# Side-chain swaps in a minibinder against a LuxR family regulator

The target was a LuxR family transcriptional regulator from Herpetosiphon, possibly a single domain of it.

Target sequence: MSDLTPLELRIVCLIADGKTDRQIAGLLNLKENTVGCYLREIYSKLDVRSRTQLIKRVFDLKLKPEFGGAY

Starting binder sequence: SEPVPLWALGLALEMILNRAIRAMRRGGVSKEEIREAVKEIEKIIKRKMREGKRVIRREGKLSKPALQELLRAGRREIDRIVRRLLREARERNQ

Predicted starting complex, target first:
Amino acid sequence: MSDLTPLELRIVCLIADGKTDRQIAGLLNLKENTVGCYLREIYSKLDVRSRTQLIKRVFDLKLKPEFGGAY
Amino acid sequence: SEPVPLWALGLALEMILNRAIRAMRRGGVSKEEIREAVKEIEKIIKRKMREGKRVIRREGKLSKPALQELLRAGRREIDRIVRRLLREARERNQ
């Protein structure tokens, strides 16, 4: 569970931000297929089966109000 | 009252970093200054993750209050860096 690499965490953050696989690939200078491979690894590590389940896990943590801008 | 996963702390801190980058860009902080700030903030994130691991080892879990405390502490360190750079960028434009 605690084994996400910094890159994997960044991908999860972008998923939670509503980015598509193509957008993530462009932002990280990766091929879209490579993003897909990272996502499969992330799903395995987080014990979820889909993008929708991942987003639900993130939403259920209820962390978004604590991200409010201070700048 | 359910325990929270350690990766949730990491995710929250990464979201703060993303917001910090956007704020610095809007505020006119240079690309090189942003790169250096990101390196410093990544060190802060790594340290907070190590602190979270220690809490789990000591207490058997990471509670939501403990996560919030680590997050607030990490946020304060990040804010000091970002506010300094934004102020310096504003002063360059006077």

All structures and outcomes here were computed rather than measured, and real binding may differ.

## 1. W to Q at position 7, R to L at position 83

The predicted consequence of swapping W to Q at position 7 and R to L at position 83 was greatly weakened binding. In the starting design, W7 on binder helix 1 lay against target M1, L4, L46, R57 and L61, while R83 on helix 3 hydrogen-bonded to the target's A70 backbone. The variant could not be placed reliably. Removing a large ring from a leucine-rich patch seemed the likelier cause, though the swaps were not separated.

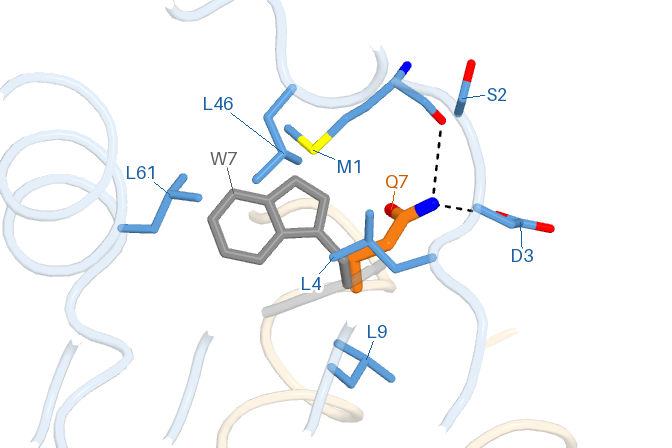
W to Q at binder position 7, with the old side chain gray, the new one orange and target residues, including L4, L46 and L61, blue. Dashes in these pictures mark polar contacts in a single prediction; the text follows the consensus of the predictions, so the two can differ.

## 2. R to A at position 19

In the calculations, R to A at position 19 left binding about the same. The arginine had rested on target F67 and hydrogen-bonded to its backbone, whereas alanine made no lasting contact. Binder L86 also left target Y71, but binder K64 gained a hydrogen bond to the target's L61 backbone, perhaps in compensation. The starting design remained the current lead.

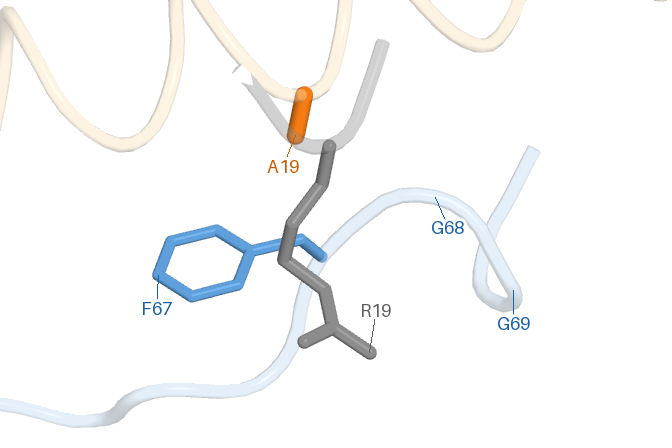
R to A at binder position 19, with target F67, G68 and G69.

## 3. A to I at position 12, R to W at position 19

The variant with A to I at position 12 and R to W at position 19 was expected to bind less tightly than the current lead. Binder A12 had only grazed target L63 and F67, and binder R19 had also met F67. No dependable bound arrangement emerged. Extra bulk near F67 may have spoiled the fit, but either swap could have been responsible.

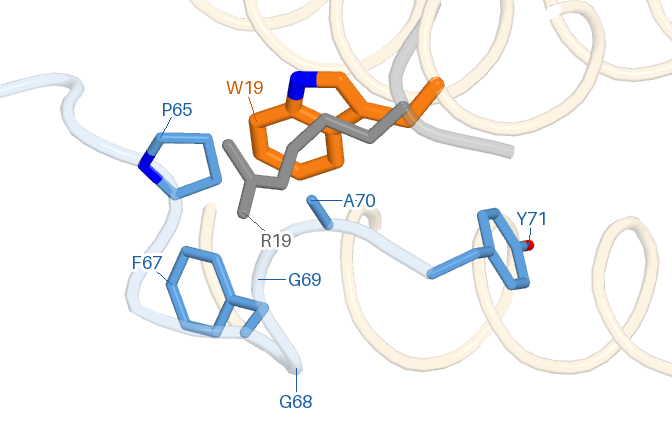
R to W at binder position 19, with target P65 and F67 through Y71.

## 4. E to W at position 42

Swapping E to W at position 42 gave a weaker predicted binder. E42, on binder helix 2, had no consistent target partner, and the variant's placement was uncertain, so the contacts did not explain the loss.

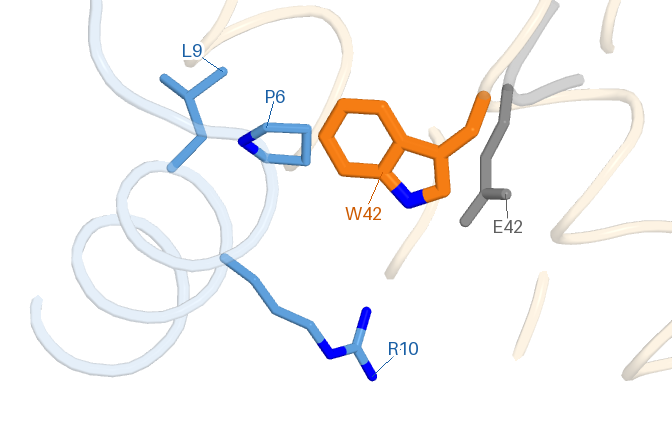
E to W at binder position 42, with target P6, L9 and R10.

## 5. L to M at position 67

The computed effect of L to M at position 67 was stronger binding, and this variant became the current lead. Both side chains merely brushed target L63 from helix 3, but binder L11 now settled against L63 too. The flexible, unbranched methionine may have helped indirectly, by letting nearby hydrophobic groups fit together more closely.

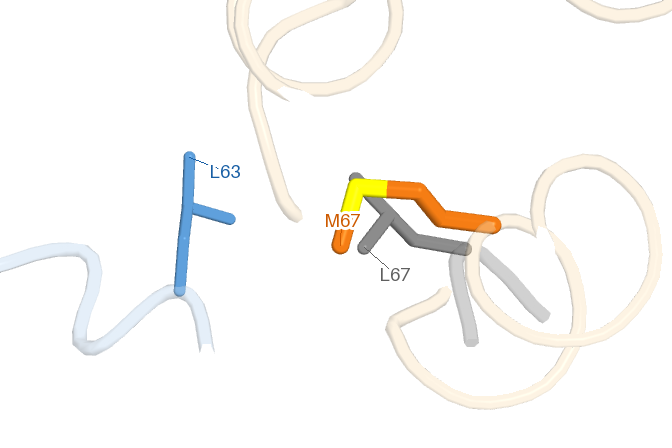
L to M at binder position 67, with target L63.

## 6. V to E at position 82

In the modelling, V to E at position 82 weakened binding. Valine on helix 3 had leaned on target Y71, and glutamate did not hold that contact. Binder A23 also lost Y71, and binder L11 and I16 lost target L63 and F67, respectively. New contacts, from binder M15 to target K62 and Y71 and from binder I16 to target A70, apparently fell short. A carboxylate was probably a poor replacement for a nonpolar surface beside the tyrosine ring.

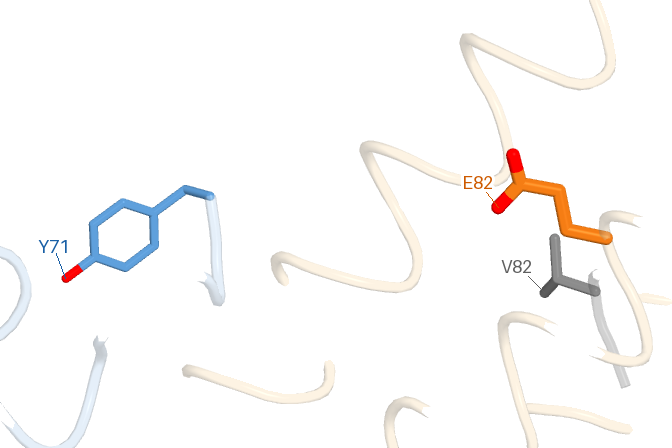
V to E at binder position 82, with target Y71.

## 7. L to R at position 17, K to R at position 64

The variant carrying L to R at position 17 and K to R at position 64 was predicted to bind more tightly than the current lead, and replaced it. Binder K64 had skimmed target L61 and K62, whereas arginine, with its longer reach, hydrogen-bonded to the L61 backbone. Binder L17 had lacked a regular partner, and R17 now lay against target R10 despite their like charges. The hydrogen bond was the easier explanation, but neither swap was tested alone.

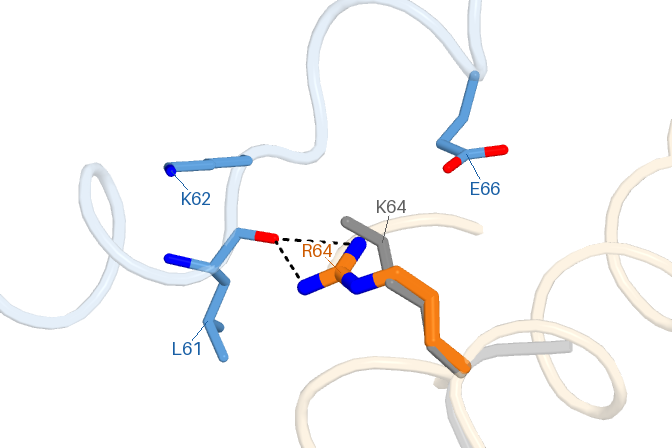
K to R at binder position 64, with target L61, K62 and E66.

## 8. M to F at position 15

Swapping M to F at position 15 left the binder with lower predicted affinity. Methionine on helix 1 had contacted target F67, while phenylalanine instead met target C13, A16, L63 and K64. Binder A8 also traded target L61 for L63. In this setting, the rigid ring seemed to fit only at the expense of existing packing.

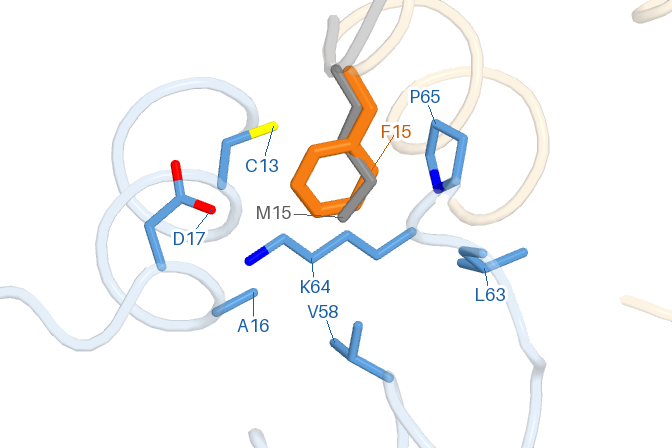
M to F at binder position 15, with target C13, A16, L63 and K64.

## 9. L to I at position 6, L to F at position 11

The modelled consequence of L to I at position 6 and L to F at position 11 was weaker binding. Binder position 6 stayed in glancing contact with the target's N-terminus. Binder L11 had nestled among target V12, C13, V58 and L63, and phenylalanine added A16 and F67. However, the binder shifted, its W7 gaining target V58 and its A12 losing target L63. The ring may have been too large for a site that suited leucine, although position 6 could have contributed.

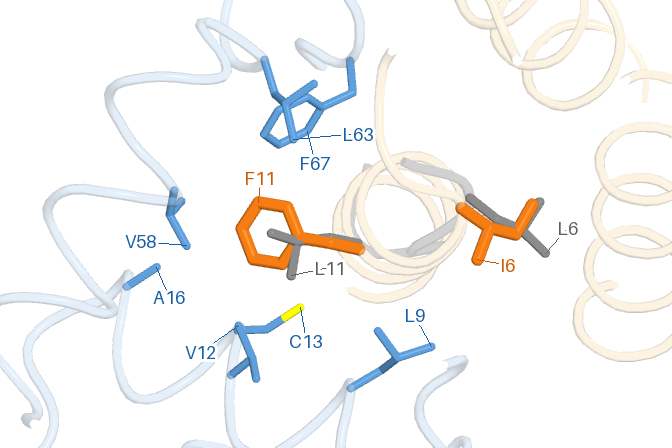
L to F at binder position 11 and L to I at position 6, with target V12, C13, V58 and L63.

## 10. M to F at position 15, R to F at position 83

Together, M to F at position 15 and R to F at position 83 were computed to weaken binding. Binder F15 kept methionine's contact with target F67 and added C13, A16 and K64. Binder position 83 exchanged its hydrogen bond to the target's A70 backbone for packing against A70 and Y71. Binder R19 and R75 picked up target G69 and G68, respectively, while binder A12 lost target L63. Either ring might have carried the cost, and broader contact was evidently not enough.

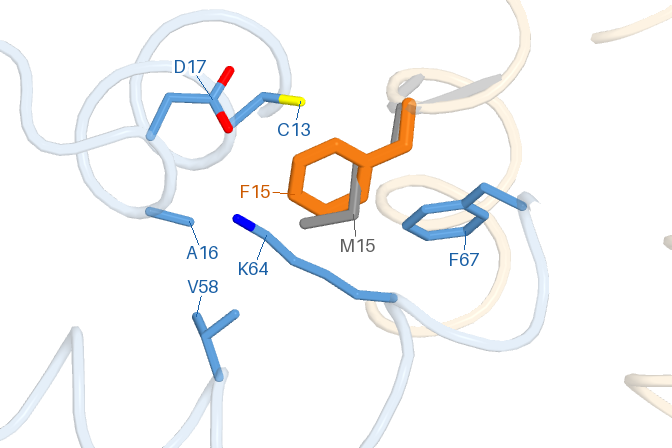
M to F at binder position 15, with target C13, A16, K64 and F67.

## 11. N to L at position 18

The variant with N to L at position 18 was expected to hold the target more firmly, and became the current lead. Asparagine on helix 1 had hardly reached target C13, but leucine sat against both C13 and D17. Binder E14 gained target L9, binder M15 gained target C13, and binder R22 formed a salt bridge with target D17, although the bridge from binder K53 to target D3 was lost. A nonpolar side chain probably covered the cysteine better and helped seat the helix.

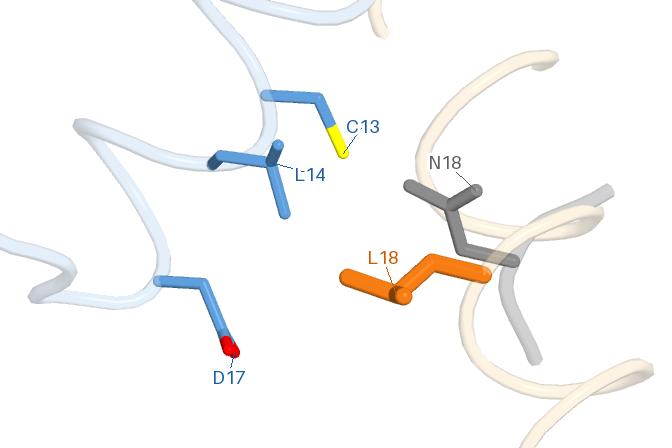
N to L at binder position 18, with target C13, L14 and D17.

## 12. M to F at position 15, R to E at position 25

Swapping M to F at position 15 and R to E at position 25 produced a stronger predicted binder, and both swaps were carried forward. Where methionine had touched target C13, phenylalanine spanned C13, A16 and F67. Binder Q68 gained a hydrogen bond to target E66, and binder L71 packed against that glutamate. Position 25 had no stable target contact before or after.

F15 had fared worse in variants 8 and 10, so L18, now a helical turn away, may have given the ring a better setting. The charge reversal at position 25 could also have mattered.

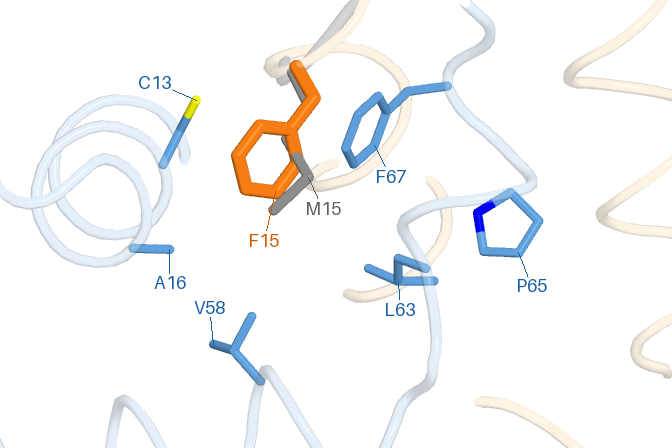
M to F at binder position 15, with target C13, A16 and F67.

## 13. L to Y at position 9, Q to M at position 68

The predicted result of L to Y at position 9 and Q to M at position 68 was essentially preserved binding, and the current lead stood. Neither residue at binder position 9 engaged the target steadily. Binder M68 still lay against target E66, without glutamine's hydrogen bond. Binder R19 gained contacts with target G68 and G69 while binder P5 lost target L61, changes that may have balanced out.

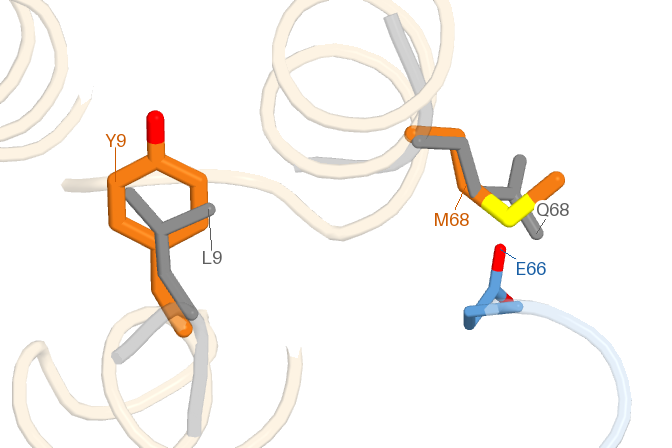
Q to M at binder position 68 and L to Y at position 9, with target E66.

## 14. F to H at position 15, R to G at position 17

In the calculations, F to H at position 15 with R to G at position 17 weakened binding sharply. Histidine kept target C13 and F67 but lost A16, and glycine gave up target R10. Binder L18 also came away from target D17, and binder R19 from target F67. A more polar ring probably suited this hydrophobic patch less well, and glycine may have loosened helix 1, but their shares could not be separated.

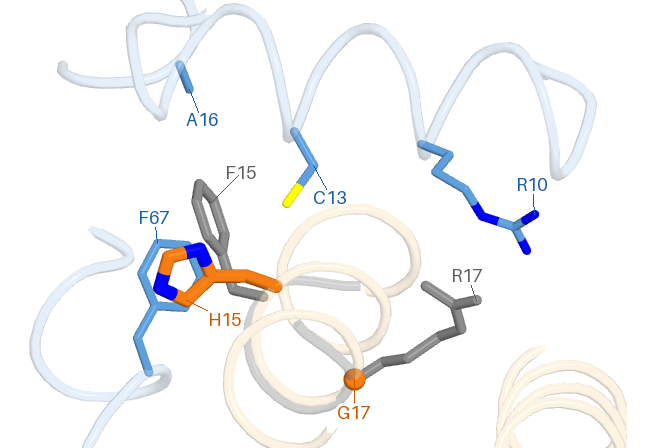
F to H at binder position 15 and R to G at position 17, with target R10, C13, A16 and F67.

## 15. Q to M at position 68

The variant with only Q to M at position 68 was expected to bind about as well as the current lead, and was not adopted. Methionine again kept the packing against target E66 without the hydrogen bond, suggesting that this bond contributed little overall.

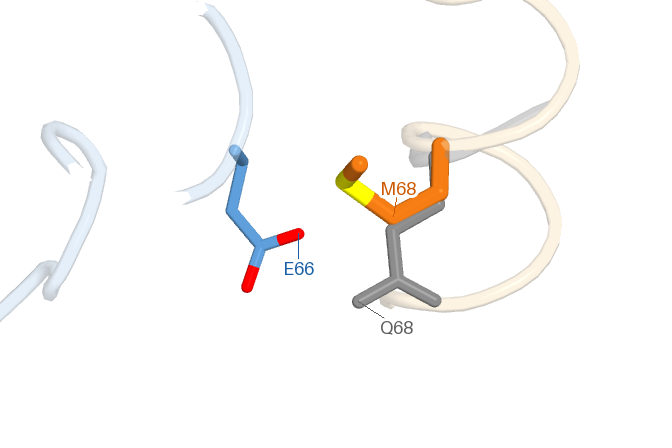
Q to M at binder position 68, with target E66.

## 16. R to A at position 19

Swapping R to A at position 19 left a roughly equal predicted binder, so the current lead was retained. Arginine's contact with target F67 gave way to a faint touch on Y71. Binder R75 may have compensated, hydrogen-bonding to the target's G69 backbone and to Y71, against which it also packed.

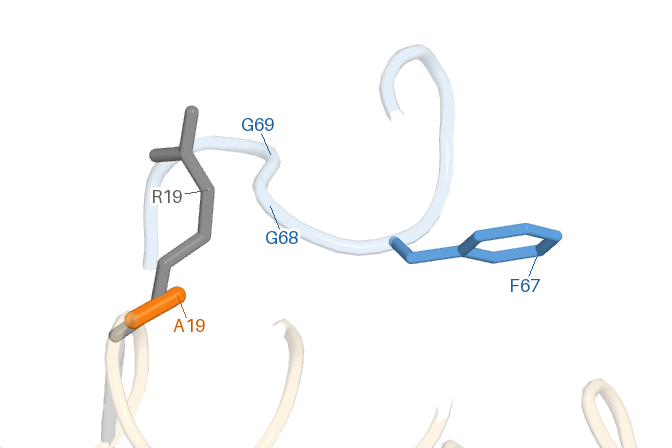
R to A at binder position 19, with target F67, G68 and G69.

## The final design

Variant 12 was the best overall, with far stronger predicted binding than the start. It carried M to F at position 15, L to R at 17, N to L at 18, R to E at 25, K to R at 64 and L to M at 67.

Final binder sequence: SEPVPLWALGLALEFIRLRAIRAMERGGVSKEEIREAVKEIEKIIKRKMREGKRVIRREGKLSRPAMQELLRAGRREIDRIVRRLLREARERNQ

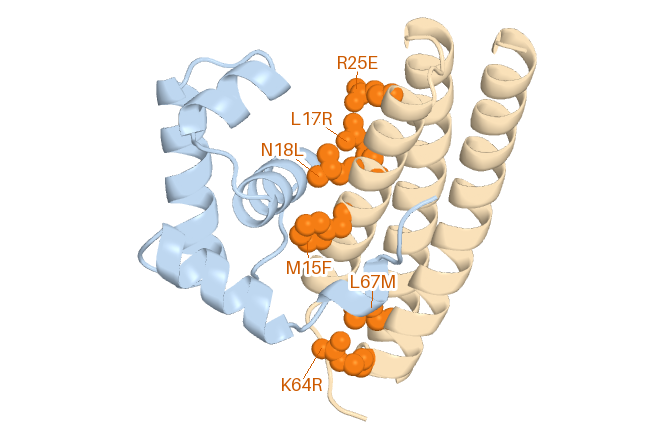
The whole final complex, with the target pale blue, the binder pale orange and side chains that differ from the start as orange spheres.

## What the predictions favored

The predictions favored a hydrophobic face on binder helix 1: a large aromatic at position 7 against target L4, L46 and L61, leucine at 11 among target V12, C13, V58 and L63, and leucine at 18 over target C13. Phenylalanine at 15 was favored only alongside binder L18 and E25. Salt bridges flanked this face in the final model, from binder E14 and E42 to target R10 and from binder R22 to target D17.

On helix 3, they favored methionine at 67 beside target L63 and, together with binder R17, arginine at 64 bonding to the target's L61 backbone. Target Y71 was held by nonpolar binder A23, V82 and L86, with a hydrogen bond from binder D79. Binder position 19 tolerated alanine, and 68 tolerated methionine.

The clearest things to avoid in the binder were glutamate at 82 and tryptophan at 42. Paired swaps also cast doubt on polar replacements at 7 or 15, added bulk at 11, 12 or 19, glycine at 17 and hydrophobic residues at 83.